# Nanobody edits at a strand-and-loop surface of a Rieske domain

The site studied here, on a Rieske domain-containing protein from Cytophagales, poses a mixed chemical problem. Leucine and phenylalanine side chains on its strands lie near a lysine, an arginine and the N-terminal methionine. A binder that covers such a surface displaces water from nonpolar and polar groups alike, and the polar groups then need new partners. All structures below were modeled, so every effect on binding is a prediction and not a measurement.

Target sequence: MKTFTLGQSREQVMALIPDRGIKLVQLGTVKICVSRLGNEFFAFETLCPHQKTPLHQGQVTGLAEVICPLHHFRFDLHTGQVRSGNCAELKVYKNLLCEEGLQIFI

Starting nanobody (VHH): EVQLVESGGGLVQPGGSLTLSCAASGFTFSFDLMAWYRQAPGKKRELVAGIFSDGTIDYMDSVKGRFTISRDNAKNSVYLQMNSLRAEDTAVYYCAALRSGPDAKTYWGQGTLVTVSS

Folding the sequences together gives this model.
């Protein structure tokens, strides 16, 4: 695994990732999506497993799901499991919101 | 007060082995991550190995296959078995316990020195 820290503090990361927002984030040589629902953060691959649509253009629901903007497939942000649609699971990454920022484990 | 006390560091030749131990005390809650970090002189502290609260274990790439992290909940202890040691593994090793969230807190041990030298 490789470990990255997004931001420089807990407060900065909360401001960088708006509630229900999705941001593209560059971590070294890898790009990922980071989203937030309240005080909980999610990290996942950038392209929808179905047809590789950029997921940062999608939506996050109050049920901790990301909706692909093309065919509205839904993926569980905790597990990557498909909740609506017929495709491979979404690759999700562990994360911990710490004093020094959001730690992401790839 | 949470206390983490490392032991088991020392001087070892390349190719050798060491077992680091971390005794944890003074807490009444679970942690999201129990981990070993290391810091070499002039370098940033880096995560070496971790056990997440869901039981998932992961390692930094350069130590995979050589190091094994384990936990004994009955003894409130975390271990790092280090095999096939290399000079690049020379560092102070720290046990850490991380609580995530809005009141996030990281608890650090004092560190134990591992020196890999012929």

Numbering is sequential along each chain and follows no antibody scheme. Target residues are labeled as such, and all others belong to the nanobody. Each design was made from the best one so far, called the baseline, and compared with it.

In the starting model, D32 and L33 of CDR1 rested on target L96, while L33, framework L47 and CDR2 F52 gathered around target F105. F52 and T56 lay against target K94, which formed a salt bridge with D54. L47, D58, Y59 and D61 met target M1. CDR3 hydrogen-bonded to the backbone of target L97 and to target R10, a helix residue.

## The target strands and the loops around them

Design 1, L33Q/A104R, was predicted to impair binding severely. In the baseline, L33 covered target L96 and F105, while A104 of CDR3 touched target C98 and hydrogen-bonded through its backbone to target R10. The variant could not be placed reliably, so its contacts were unknown. A polar amide may have suited the nonpolar patch poorly, or the long, cationic arginine may have been unwelcome near target R10.

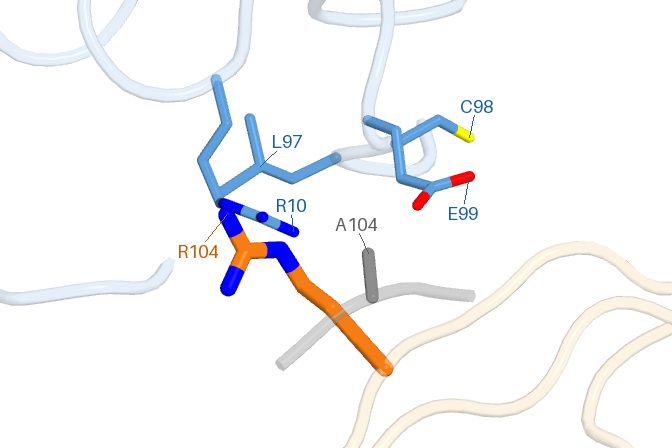
A104R, with the variant laid onto the baseline pose, showing the old side chain in gray, the new one in orange and target R10, L97, C98 and E99 in blue. Each close-up shows one of several predicted models, with close polar atoms joined by dashes; the text goes by what most predictions agree on, which may be fewer bonds.

Design 2, L33F/T56V, was computed to be roughly neutral and was not carried forward. F33 met target L96 and F105 as leucine had, and V56 took over the contact with target K94. F52 gained target L96 and L98 gained target C98, but D32 left target L96, and both the L47 contact and the Y59 hydrogen bond with target M1 disappeared. These gains and losses may have offset one another.

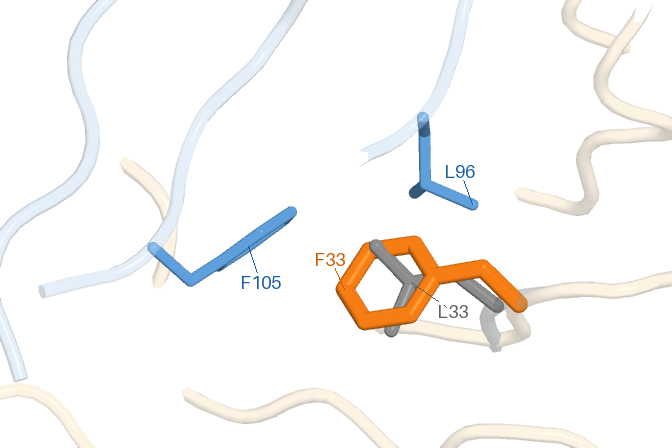
L33F beside target L96 and F105.

The T56Y/P102Y pair in design 3 was computed to be strongly unfavorable. T56 had lain against target K94, while P102 of CDR3 had touched target N39 and offered its backbone to target R10. No dependable binding mode emerged. Both edits put a large ring in place of a compact side chain, so crowding at either site was a plausible cause.

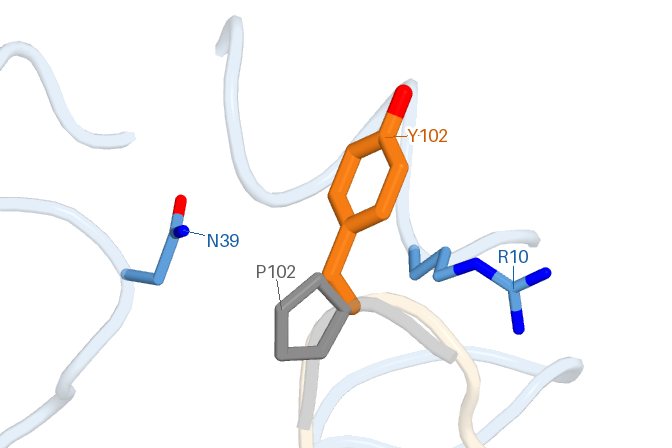
P102Y beside target R10 and N39.

Design 4 carried Y59L/T106P and was predicted to impair binding greatly. Y59 of CDR2 had formed a main-chain hydrogen bond with target M1, whereas T106 of CDR3 had only grazed target E99 and E100. The new complex was too uncertain to interpret. Leucine can make the same backbone bond, so the old contacts offered little explanation, although losing the ring or adding a rigid proline could have altered loop shape.

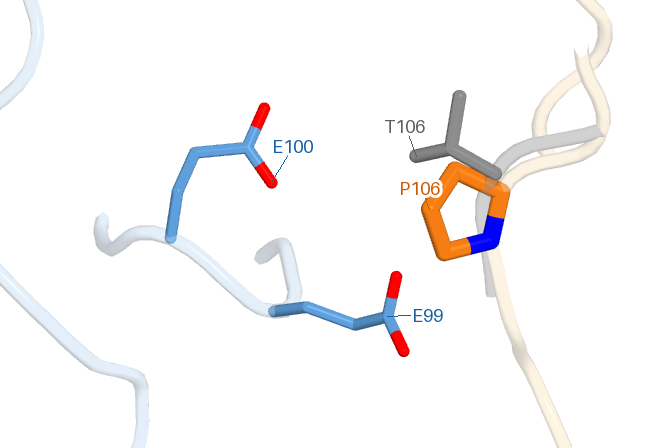
T106P near target E99 and E100, with the variant laid onto the baseline pose.

L33E/L98I, design 5, was computed to be highly unfavorable. L33 had sat on target L96 and F105, and L98 of CDR3 had brushed target L96, C98 and Q103. The variant found no reliable placement. Burying a carboxylate against hydrocarbon is costly, and together with design 1 this suggested that position 33 should stay nonpolar, though neither design tested that edit alone.

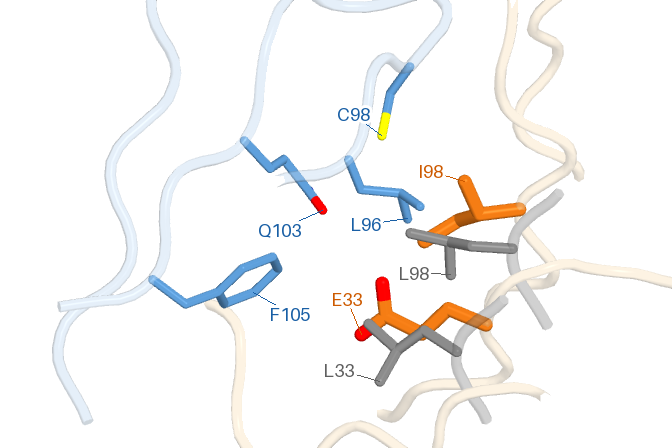
L33E/L98I with target L96, C98, Q103 and F105.

## CDR3 beside target R10 and L97

For design 6, Y59D/G101A, the computed effect was strongly unfavorable. Both original residues had made backbone-to-backbone hydrogen bonds, Y59 with target M1 and G101 with target L97, and the variant gave no trustworthy model in which to follow them. Glycine permits conformations that alanine disfavors, so the added methyl may have distorted CDR3. Exchanging an aromatic ring for a charge at position 59 could equally have been responsible.

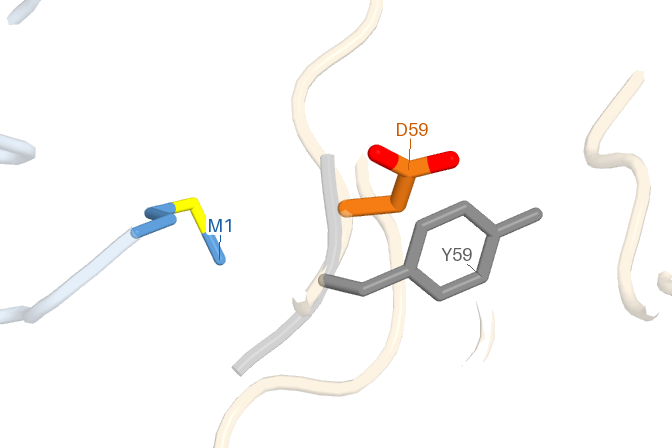
Y59D beside target M1.

Design 7, P102V/A104G, was predicted to improve binding greatly and became the baseline. V102 preserved the contact with target N39 and the backbone hydrogen bond to target R10. G104 gave up the alanine's contact with target C98 but kept its own bond to target R10, and the G101 backbone now engaged that arginine too. Both edits relax backbone restrictions, which may have let the loop fit more closely around the arginine, a versatile hydrogen-bond donor. Their separate contributions were not resolved.

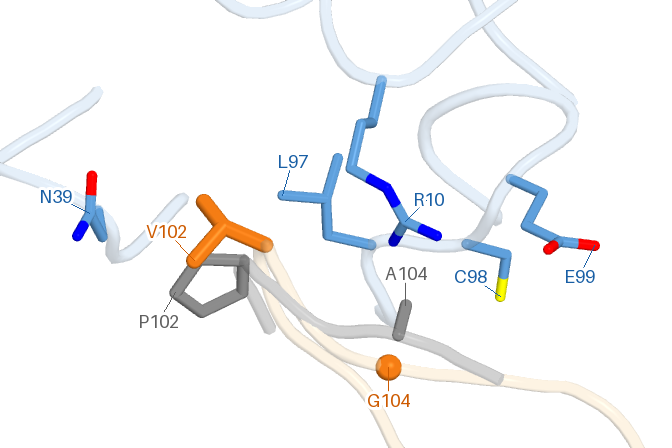
P102V/A104G with target R10, N39, L97, C98 and E99.

## The patch around target K94, L96 and F105

Design 8 added L33F/L98I and was computed to be unfavorable. F33 retained the contacts with target L96 and F105. Residue 98, which in this baseline rested on target L96, switched to target C98. D32 also lost target L96, while F52 gained it. The larger ring may have rearranged its neighbors around that leucine, and the pair was not kept.

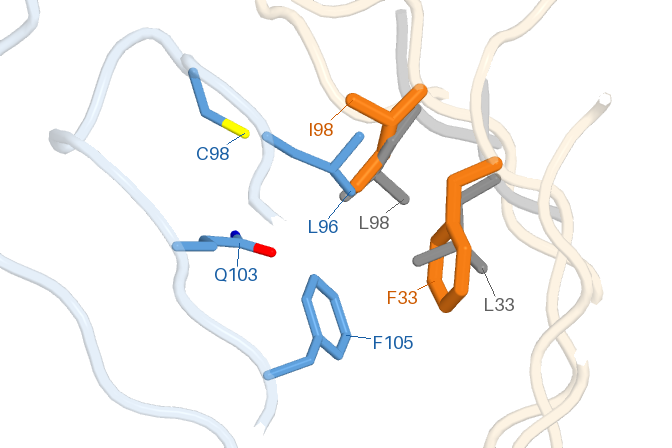
L33F/L98I with target L96, C98, Q103 and F105.

Design 9 added T56V/L98I and was computed to be favorable, making it the new baseline. V56 lay against target K94 and I98 against target L96, just as their predecessors had, so the contacts alone did not explain the gain. Valine replaces the threonine hydroxyl with a methyl that may suit the aliphatic stem of lysine, and isoleucine may have subtly changed the fit. Each edit had appeared with L33F without benefit, suggesting that any advantage depended on the accompanying residues.

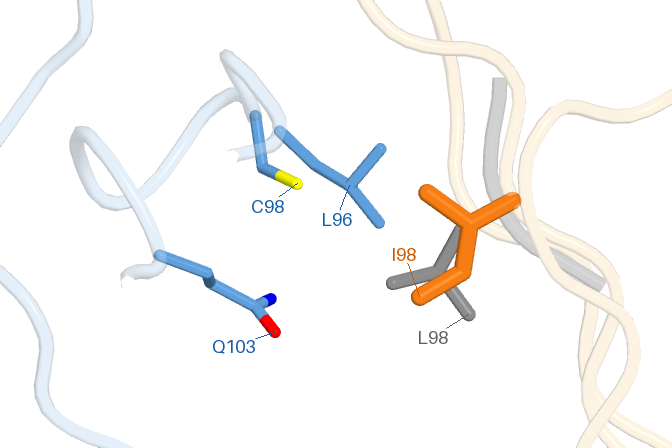
L98I beside target L96, C98 and Q103.

T28I/L33F, in design 10, was predicted to impair binding. Position 28 of CDR1 had no persistent target contact before or after, and F33 kept the partners of leucine. F52 again replaced D32 on target L96, and I98 gained target C98. G104 exchanged its hydrogen bond to target R10 for one to the backbone of target E99. That shift in CDR3 may have contributed to the loss.

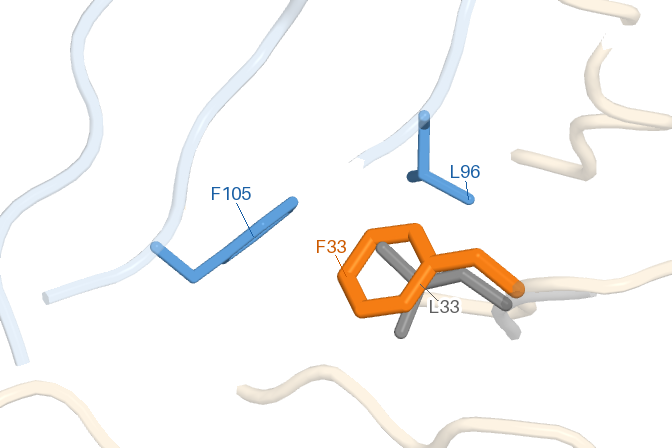
L33F with target L96 and F105.

With L33F/D103S, design 11 left predicted binding essentially unchanged, and the baseline stood. Neither aspartate nor serine at CDR3 position 103 engaged the target steadily. F33 still covered target L96 and F105, and F52 once more gained target L96 as D32 lost it. Phenylalanine thus seemed to fit at position 33, but no design containing it had surpassed its leucine baseline.

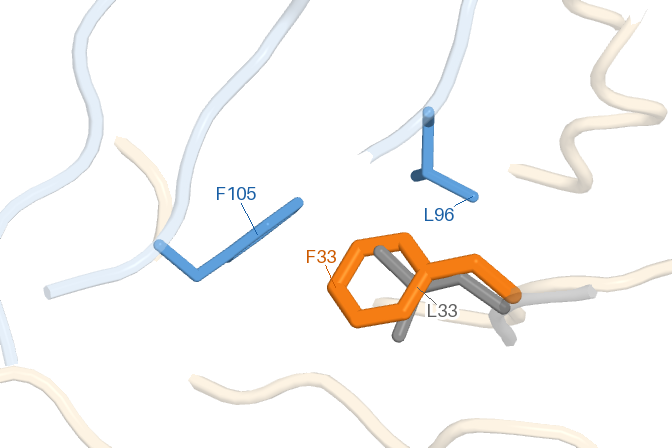
L33F against target L96 and F105.

## The CDR2 face and the CDR3 edge

Design 12, D58Y/K105R, was computed to be about neutral and was not retained. D58 of CDR2 had touched target M1, and tyrosine extended this to target K2 and F105. R105 of CDR3 skimmed target R10 and E99, where lysine had made no lasting contact. F52 gained target L96 and V102 gained target M14, but D32 lost target L96 and L33 lost target F105. The wider reach appeared to come at the expense of CDR1.

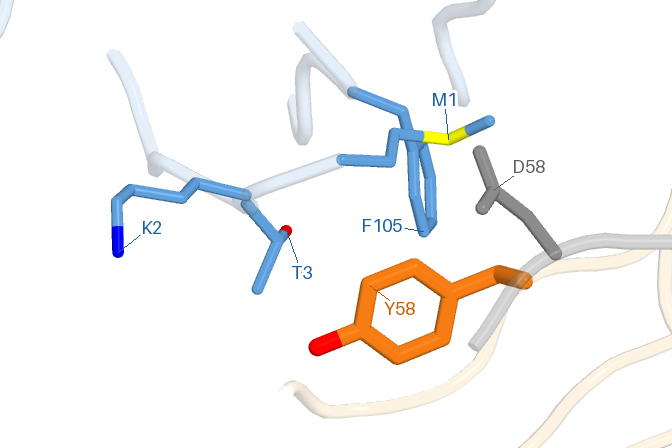
D58Y with target M1, K2, T3 and F105.

The edits F52T/V56A in design 13 were predicted to impair binding sharply. F52 had spanned target K94 and F105, with V56 also flanking the lysine. The variant had no well-defined position on the target. Both replacements shrank CDR2 side chains and probably removed nonpolar cover beside the D54 salt bridge.

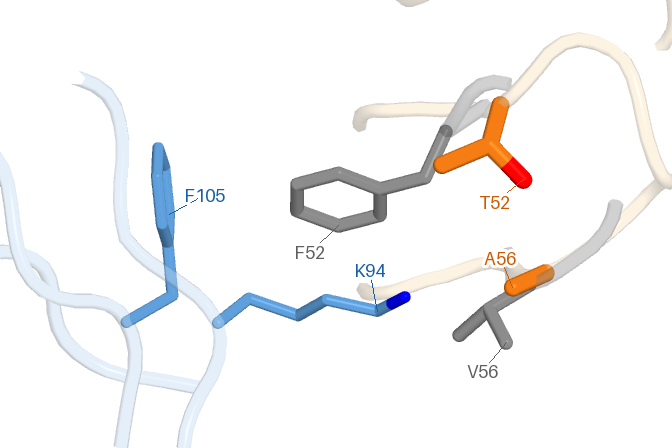
F52T/V56A near target K94 and F105, with the variant laid onto the baseline pose.

Design 14, Y59W/S100L, was computed to be very unfavorable. Y59 had bonded to the backbone of target M1, while S100 of CDR3 had touched target L96 and hydrogen-bonded to the backbone of target L97. New contacts could not be assigned with confidence. Leucine lacks a hydroxyl and may have been too large so close to the strand. However, every design that changed Y59 fared badly, so tryptophan could not be excluded as the cause.

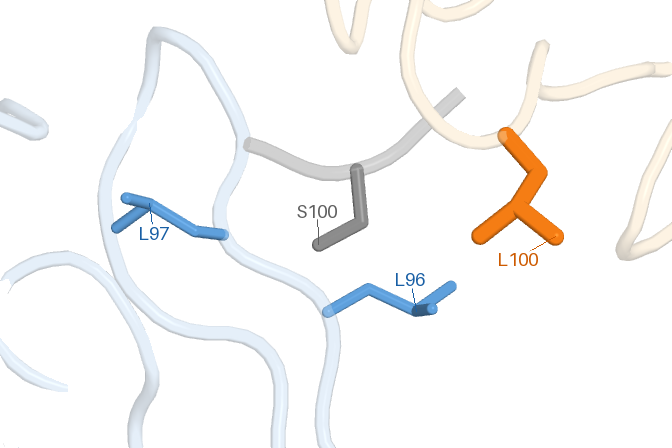
S100L beside target L96 and L97.

Design 15 combined T28I/D58Y and was predicted to make little difference, leaving the baseline in place. Position 28 again lacked a steady partner. Y58 kept target M1 and added target F105, and F52 gained target L96, but L33 lost target F105 and I98 lost target L96. As in design 12, packing seemed to be redistributed with no net benefit.

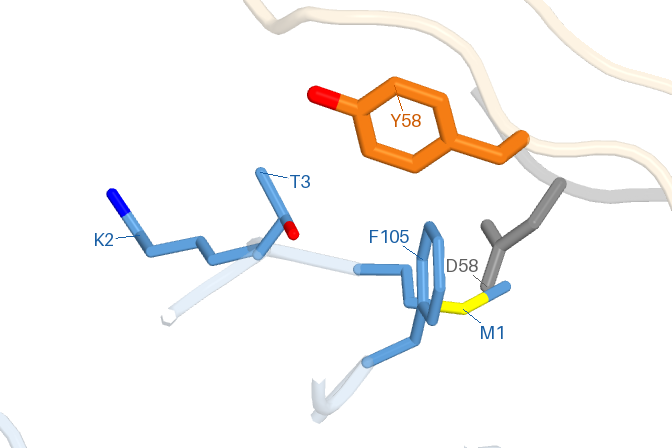
D58Y beside target M1, K2, T3 and F105.

F52Y/S100E, design 16, was predicted to impair binding heavily. No credible complex remained to show what became of the F52 contacts with target K94 and F105, or those of S100 with target L96 and L97. The tyrosine hydroxyl may have lacked room or a partner, and glutamate would have brought bulk and charge close to the target backbone. Both larger replacements for S100 had accompanied large losses, consistent with a tight space.

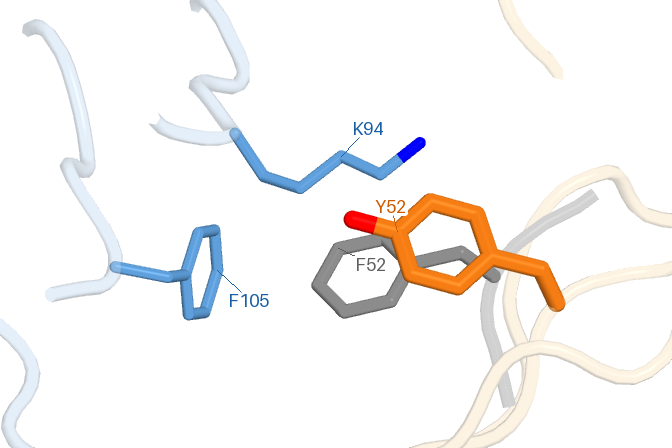
F52Y near target K94 and F105, with the variant laid onto the baseline pose.

Design 17, D58F/V102P, was computed to be close to neutral and was not adopted. F58 retained target M1 and reached target F105, while F52 replaced D32 on target L96. The restored proline made the same contacts as valine with target R10 and N39. This hinted that A104G had mattered more in design 7, although D58F could have masked a cost of the reversal.

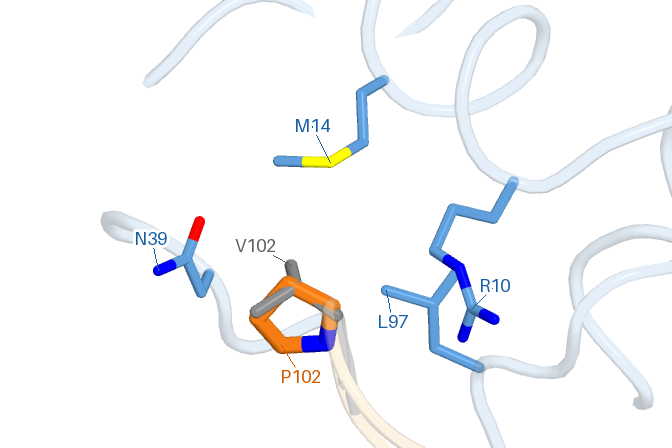
V102P with target R10, M14, N39 and L97.

## The interface as a whole

The best design overall was design 9, which carried T56V/L98I/P102V/A104G relative to the start. It was predicted to bind far better than the starting nanobody, and its interface was modeled with moderate confidence.

Final nanobody: EVQLVESGGGLVQPGGSLTLSCAASGFTFSFDLMAWYRQAPGKKRELVAGIFSDGVIDYMDSVKGRFTISRDNAKNSVYLQMNSLRAEDTAVYYCAAIRSGVDGKTYWGQGTLVTVSS

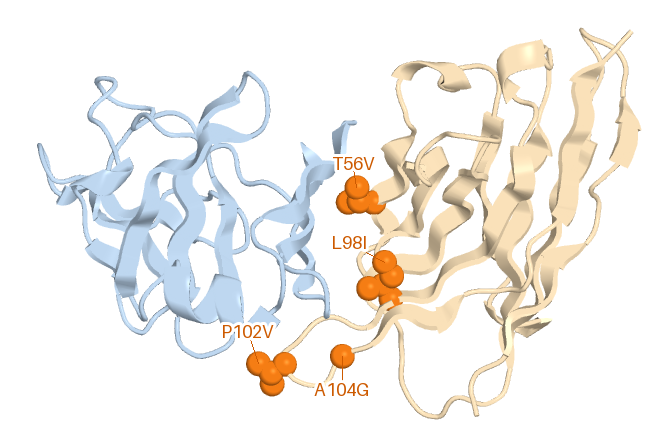
The final complex, with the target in pale blue, the nanobody in pale orange and the side chains changed by T56V/L98I/P102V/A104G as orange spheres.

The predictions favored a nonpolar center, with L33, L47, F52 and I98 covering the patch formed by target L96 and F105. Around target K94, they favored F52 and V56 as hydrophobic neighbors and D54 as a charge partner. Toward target L97 and R10, they favored a CDR3 that hydrogen-bonded largely through its backbone, with small residues at S100, G101 and G104 and either valine or proline at 102. Near target M1, they supported keeping Y59, while position 58 accepted aspartate or an aromatic ring.

Because the edits came in pairs, the cautions for single positions remain inferences. The predictions argued against polar or charged residues at 33, shrinking 52 and 56 together, and bulky side chains at 100, 102 or 104. Aromatic rings at 33 or 58 brought no predicted advantage. Overall, the models favored closely fitting hydrophobic side chains over the strands and a compact loop free to present its backbone to the target.